Side-chain swaps in a nanobody against human ISCU

The target is the human iron-sulfur cluster assembly enzyme ISCU: YHKKVVDHYENPRNVGSLDKTSKNVGTGLVGAPACGDVMKLQIQVDEKGKIVDARFKTFGCGSAIASSSLATEWVKGKTVEEALTIKNTDIAKELCLPPVKLHCSMLAEDAIKAALADYKLKQEPKKGEAEKK

The starting nanobody, numbered sequentially along its chain: QVQLVESGGGVVQPGRSLRLSCAASGFPFITAYMGWYRQAPGKQRELVASIEALDDGANYADSVKGRFTISRDNSKNTMYLQMNSLKPEDTAVYYCAKASGLYGYSSPKYWGQGTQVTVSS

Backbone model:
């Protein structure tokens, strides 16, 4: 592994969970059990639309852990709109991922997008479901 | 190949406890959305408890909240159901189940053969 992958693997940033029932928290859970890699990435967004906290849990290889760790660092401090511009190719370049590990950066981008989509859905008025809190 | 094997069922008096175990193989255990279901005679199979992928949380049917606890030991590929304060209405065949994906939106695809729990005085 490249030294940046080893650093994130040995010193992962922002490991943990946020309250997924909170209206201000978006959760992305991506991957497939059969593939062996699963990433959960969560963001907490303040009243101004800024990501003030990000957390992850990942099962997978060192590159998967490093990609999700880096993704949480990169989304913190960004607005929701800015975080949508983060691309797997940027993650792969920063971590110097070899071709066989590029799917790890793709999963990280997918996790960011899923978390942002979940957050955006929570901001919409309730649609068509039974009355529940 | 996914395999789920339940154990720990039996006959007990009301108010007693049992612990069910589900030994799992054929998949990365921590990544699975899994659950315990039960089916009483003449009733439909119902969800009792579930545990989310990456141990991200647990869910319980209202009828068992505060009495039952779901957990798993990822080092042993084993899911547990601790059943305290058992009541006659808990009598059922208990099944271990695994969702096909990361979420439990639909009926689970993979099932164990079941273990009988009978609560009678």

All structures and binding effects here are computed, so read them as predictions rather than measurements.

Step 1. The starting binder, our first parent, has no reliable pose, so its contacts are unknown. Weaker or stronger: the binder with Ala99→Asn + Tyr103→His in CDR3?

Result: Neither, as predicted. The pose remains uncertain, and the parent stays until a variant beats it.

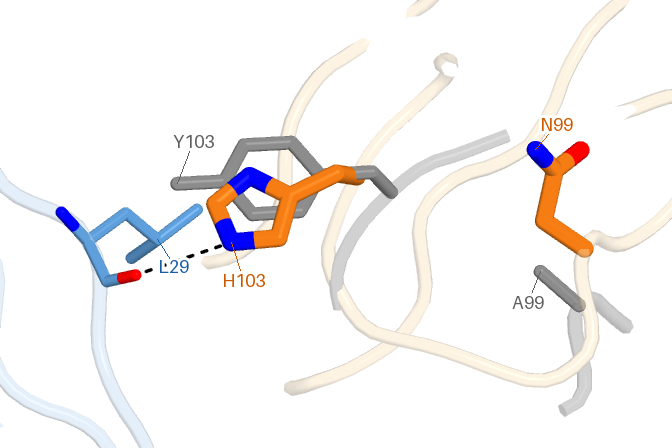
Tyr103→His + Ala99→Asn with target Leu29, showing old side chains in gray, new ones in orange and target residues in blue. Dashes in these pictures mark polar contacts in a single prediction; the text goes by what most predictions agree on, which may be fewer bonds.

Step 2. Can Ala99→Pro be regarded as beneficial for engaging the target?

Result: No, it is predicted to be detrimental. Proline may restrict CDR3 unfavorably, though there is no dependable pose to check.

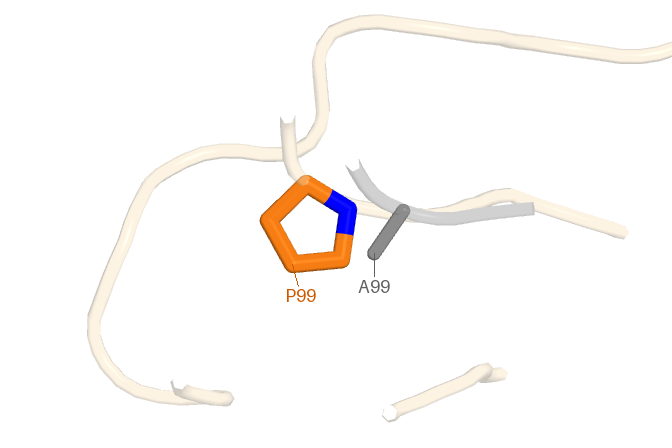
Ala99→Pro, with no target residue near enough to draw.

Step 3. How does Pro28→Phe, in CDR1, look for binding?

Result: Poor; modeled binding deteriorates. The binder's placement is still unresolved, so contacts offer no explanation.

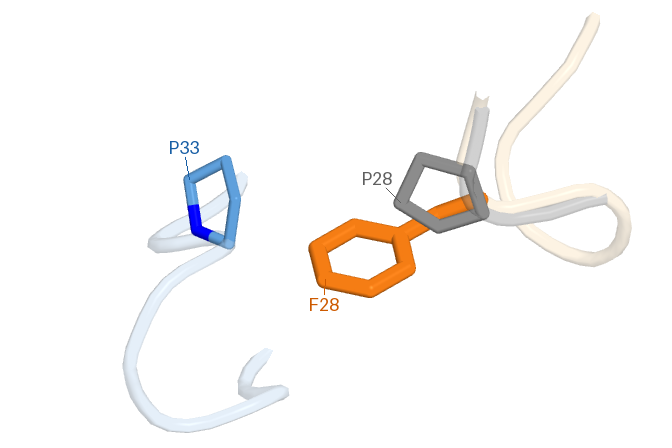
Pro28→Phe with target Pro33, the old binder overlaid on the new pose.

Step 4. Does Leu54→Phe + Asp56→Glu, in CDR2, strengthen, weaken or preserve binding?

Result: Weakens, by this prediction. Both side chains grow, but without a trustworthy pose, crowding is only a guess.

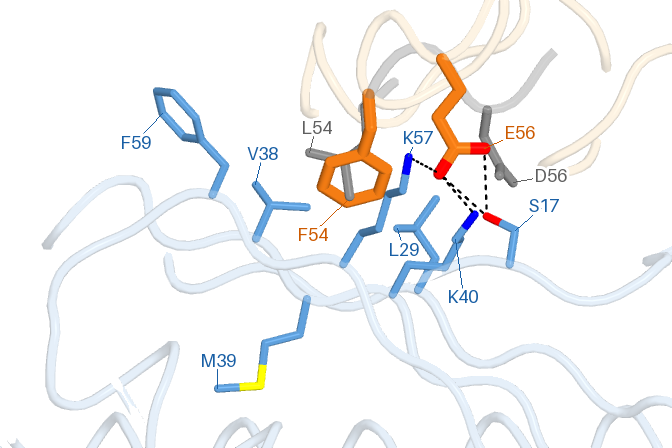
Leu54→Phe + Asp56→Glu amid target residues including Val38, Met39, Lys40 and Lys57.

Step 5. Would Gly57→Asp + Tyr103→His + Ser106→Asp, spanning CDR2 and CDR3, be a gain or a loss?

Result: A predicted gain, and this becomes the parent. A credible pose appears, with His103 resting against target Leu29 and hydrogen-bonding to its backbone. Asp57 grazes target Lys20, and Asp106 makes no lasting contact. Added negative charge may suit this lysine-bearing surface, but no single swap can take the credit.

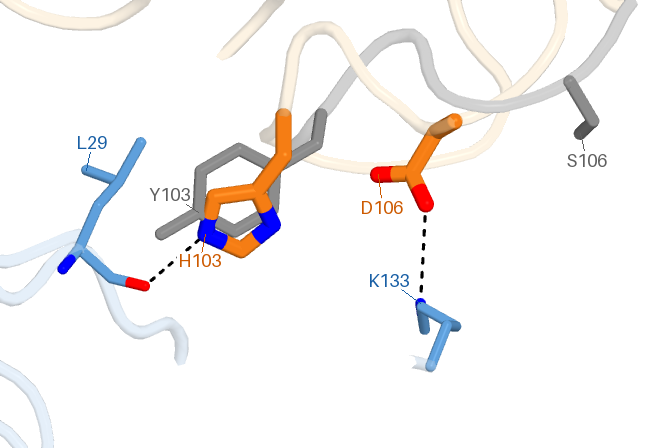
Tyr103→His + Ser106→Asp with target Leu29 and Lys133.

Step 6. In CDR1, Ile30 leans on target Phe59. Is Ile30→Pro an improvement on the parent?

Result: No, roughly equal in the prediction, and not kept. Proline still meets that ring, which may be enough, although Leu54 loses target Lys57 and the binder's His103 loses its hydrogen bond.

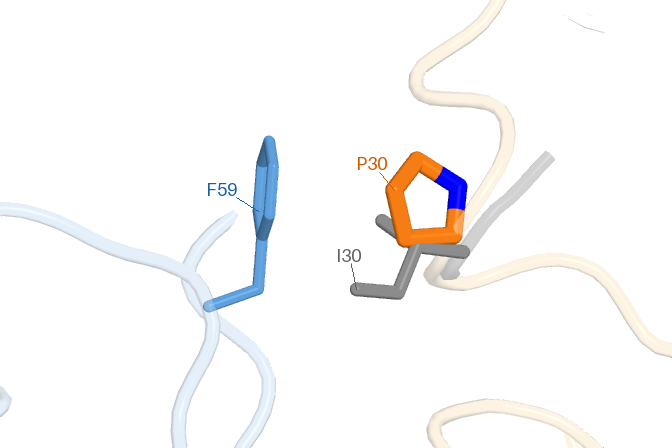
Ile30→Pro beside target Phe59.

Step 7. In CDR2, Glu52 forms a salt bridge with target Lys20, while Leu54 lies against the target's strand residues Val38, Met39, Lys40 and Lys57. Weaker or stronger: the binder with Glu52→Tyr + Leu54→Ala?

Result: Much weaker, as modeled, with no reliable pose. Losing a charge pair and shrinking a hydrophobic anchor could both contribute.

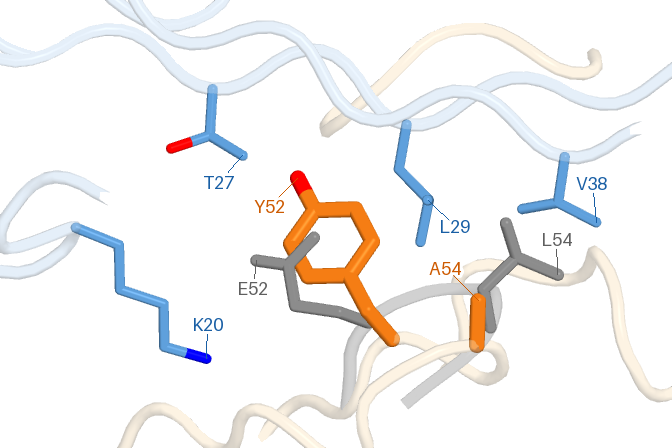
Glu52→Tyr + Leu54→Ala with target Lys20, Thr27, Leu29 and Val38, the old binder overlaid on the new pose.

Step 8. The binder's Pro28 touches target Phe59, while its Gly104 has no stable partner. Can Pro28→Tyr + Gly104→His be regarded as beneficial?

Result: No, it is predicted to be inconsequential. Tyr28 meets target Gly36 and Phe59, while His104 stays unengaged. The binder also gains contact with target Gly31 and Pro33, perhaps offset by losing its His103 hydrogen bond and some Leu54 packing.

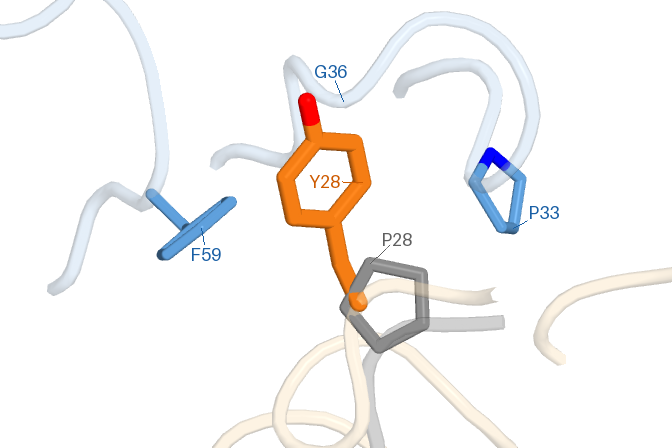
Pro28→Tyr with target Pro33, Gly36 and Phe59.

Step 9. In CDR3, His103 bonds to target Leu29, whereas Asp106 and Pro108 lack steady contacts. How does His103→Tyr + Asp106→Ser + Pro108→Asp look?

Result: Poor; computed binding deteriorates and the pose becomes uncertain. Residues outside the interface may help shape the loop, but the three effects cannot be separated.

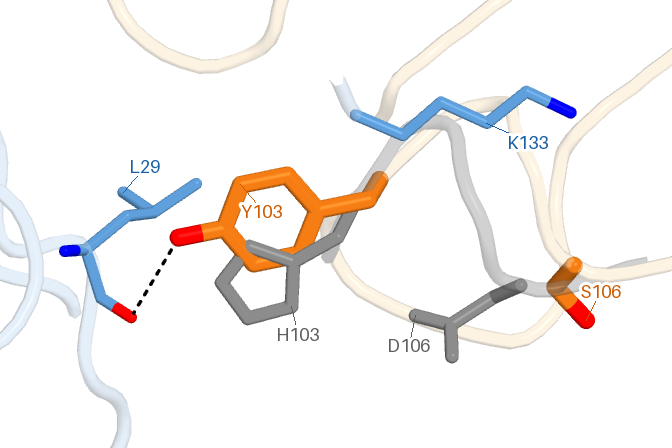
His103→Tyr + Asp106→Ser with target Leu29 and Lys133.

Step 10. Does Ile30→Val, trimming a side chain that touches target Phe59, strengthen, weaken or preserve binding?

Result: Weakens, by this prediction. Valine still reaches the ring and Asp55 gains a salt bridge to target Lys57, but Leu54 loses target Met39 and Lys57. Since proline is tolerated at position 30, shape may matter more than size.

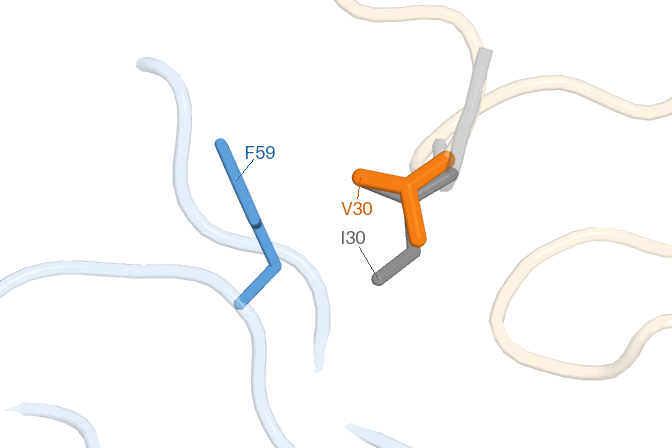
Ile30→Val beside target Phe59.

Step 11. The binder's Thr31 sits against target Val38 and Phe59, and its Tyr105 makes no regular contact. Would Thr31→Tyr + Tyr105→Asn be a gain or a loss?

Result: A large predicted loss, leaving no convincing pose. Tyrosine may be too bulky at 31, or CDR3 may need the ring at 105 for support.

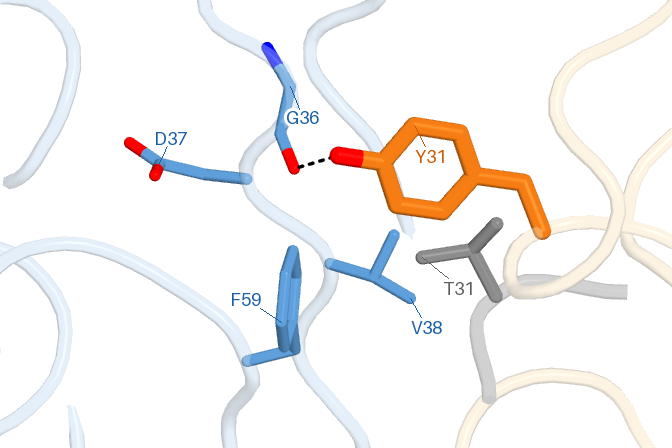
Thr31→Tyr with target Gly36, Asp37, Val38 and Phe59.

Step 12. Neither Phe29 in CDR1 nor Ala99 in CDR3 consistently touches the target. Is Phe29→Ile + Ala99→Asn an improvement on the parent?

Result: Yes, a large predicted improvement, and both swaps carry forward. Neither new residue engages the target, but the binder's Asp55 gains a salt bridge to target Lys57. The effect is probably indirect, through how the loops sit, and neither swap is tested alone.

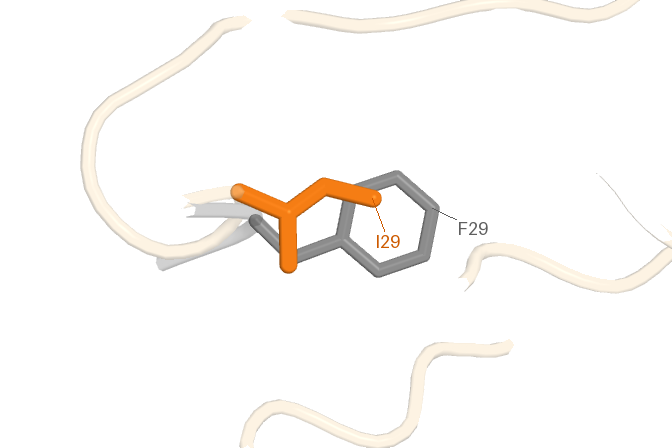
Phe29→Ile, with no target residue near enough to draw.

Step 13. Leu54 still covers target Val38, Met39, Lys40 and Lys57, while Leu102 in CDR3 nestles against target Leu29, Val30 and Val38. Weaker or stronger: the binder with Leu54→Asp + Leu102→Val?

Result: Far weaker in the model, with the pose in doubt. Aspartate is costly to bury, even near lysines, and valine may not reach as far as leucine.

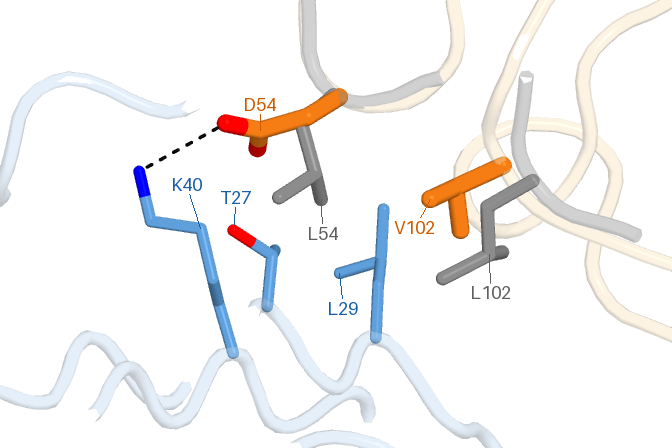
Leu54→Asp + Leu102→Val with target Thr27, Leu29 and Lys40, the old binder overlaid on the new pose.

Step 14. The binder's Pro28 and Thr31 share target Phe59, and its Leu54 lies on the target's strands. Can Pro28→Met + Thr31→Glu + Leu54→Met be regarded as beneficial?

Result: No, it is predicted to be highly detrimental. Met28 loses contact, Glu31 places a charge against target Val38 and Phe59, and Met54 spreads across the strands. Target Lys20 trades the binder's Glu52 for Asp55 and Asp57, and the bridge to target Lys57 disappears. Charge on a nonpolar patch may outweigh the broader packing.

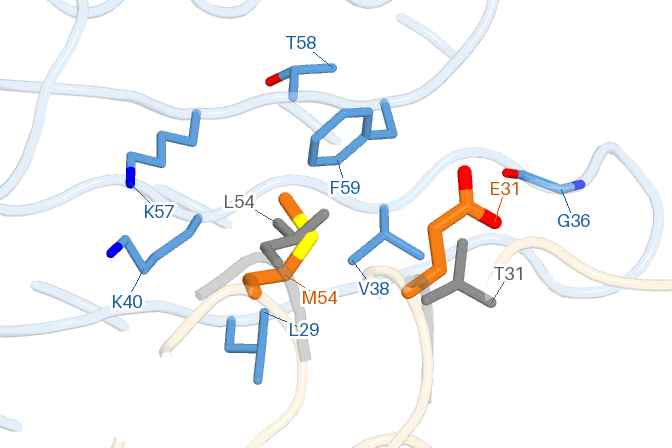
Leu54→Met + Thr31→Glu amid target residues including Leu29, Val38, Lys57 and Phe59.

Step 15. In CDR2, Ala53 only brushes target Leu29, while the binder's Leu54 and Leu102 share target Val38. How does Ala53→Phe + Leu54→Met + Leu102→Thr look?

Result: Very poor; predicted binding deteriorates sharply and no clear pose remains. Bulk at 53, flexibility at 54 or polarity at 102 could each be responsible.

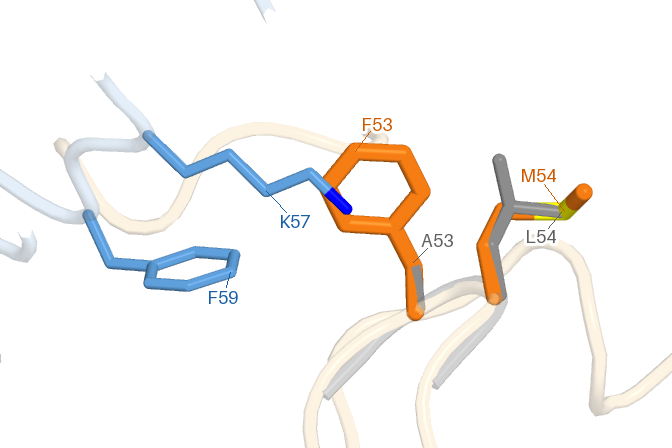
Ala53→Phe + Leu54→Met with target Lys57 and Phe59, the old binder overlaid on the new pose.

Step 16. Does Leu102→Gln, at the contact with target Leu29, Val30 and Val38, strengthen, weaken or preserve binding?

Result: Weakens greatly, by this prediction, and the binder can no longer be placed reliably. This lone swap shows that Leu102 matters, probably because a polar amide is a poor match for those hydrocarbon side chains.

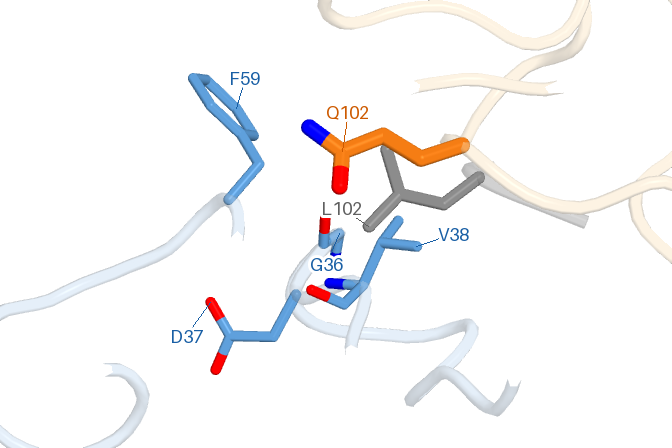
Leu102→Gln with target Gly36, Asp37, Val38 and Phe59, the old binder overlaid on the new pose.

Step 17. Would Ala53→Pro, at the glancing contact with target Leu29, be a gain or a loss?

Result: A computed gain, giving a new parent. Pro53 now presses against target Leu29, although the binder's His103 stops packing there and its Asp55 loses the bridge to target Lys57. Proline may fill a small gap while stiffening CDR2.

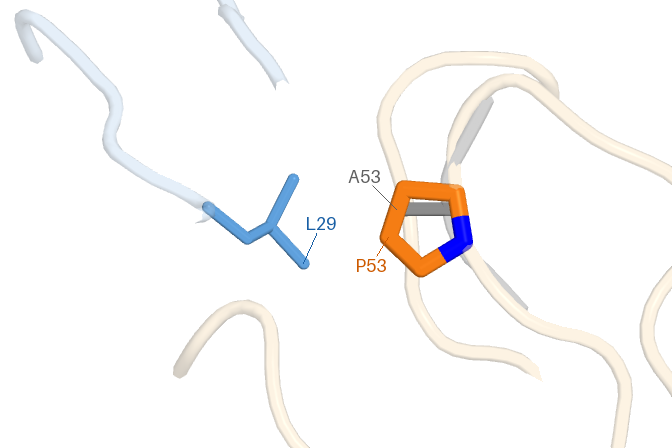
Ala53→Pro beside target Leu29.

Step 18. His103 still hydrogen-bonds to the backbone of target Leu29. Is His103→Tyr an improvement on the parent?

Result: No, roughly equal as modeled, so histidine stays. Tyrosine keeps the bond and lies against target Leu29, Lys132 and Lys133. Elsewhere, Asp57 pairs with target Lys20 and the binder's Asn59 bonds to target Lys133. Either ring seems to serve, with the extra contacts adding little.

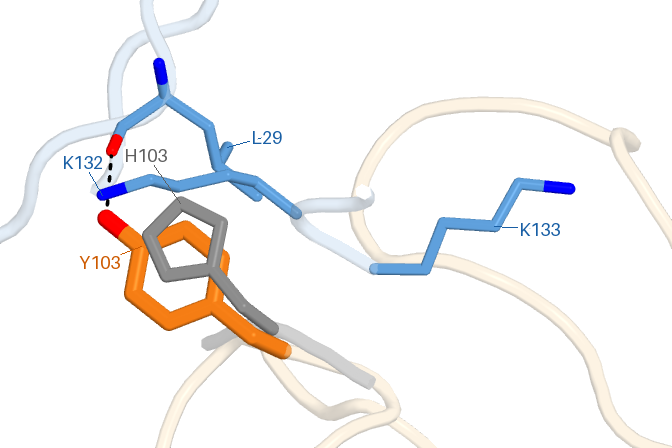
His103→Tyr with target Leu29, Lys132 and Lys133.

Step 19. Weaker or stronger: the binder with His103→Gly at that same backbone contact?

Result: Weaker, as predicted. Glycine loses the contact and Leu54 slips off target Phe59, despite new links to target Lys20 and Lys133. The missing hydrogen bond or a looser loop is the likely cost.

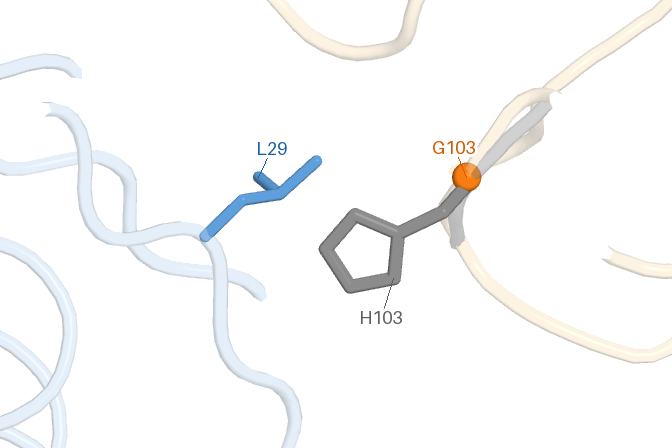
His103→Gly beside target Leu29.

The best design overall comes from step 17 and carries Phe29→Ile + Ala53→Pro + Gly57→Asp + Ala99→Asn + Tyr103→His + Ser106→Asp. It is predicted to bind far better than the start, with moderate confidence in its interface.

Its sequence: QVQLVESGGGVVQPGRSLRLSCAASGFPIITAYMGWYRQAPGKQRELVASIEPLDDDANYADSVKGRFTISRDNSKNTMYLQMNSLKPEDTAVYYCAKNSGLHGYDSPKYWGQGTQVTVSS

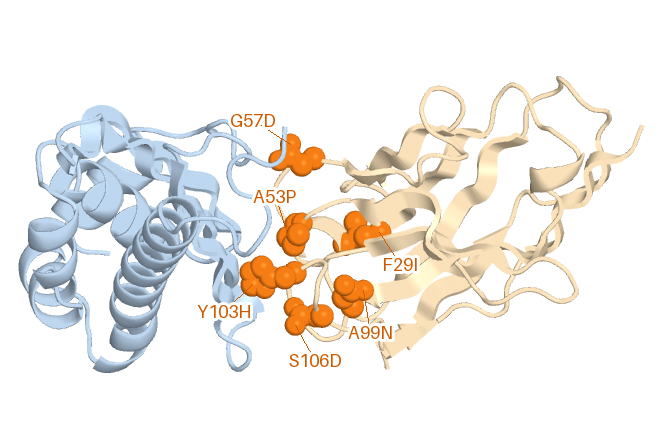
The final complex, with the target in pale blue, the binder in pale orange and side chains that differ from the start as orange spheres.

The predictions favor a binder that covers ISCU's strands with modestly sized, mostly nonpolar side chains. Leu102 lies on target Leu29, Val30 and Val38, and a compact proline at binder position 53 joins it on Leu29. The binder's Leu54 spans target Val38, Met39, Lys40, Lys57 and Phe59, while its Pro28, Ile30 and Thr31 gather around that phenylalanine.

Around this core, the favored design has acids at 52 and 55 to meet target Lys20 and Lys40, and histidine or tyrosine at 103 to bond to the backbone of target Leu29. The binder's Ile29 and Asn99 are worth keeping together despite lacking steady contacts. The predictions argue against glutamine at 102, glycine at 103 and valine at 30. Less certainly, because those swaps come in groups, they also argue against replacing Glu52 or Leu54, or putting bulk or charge at 31.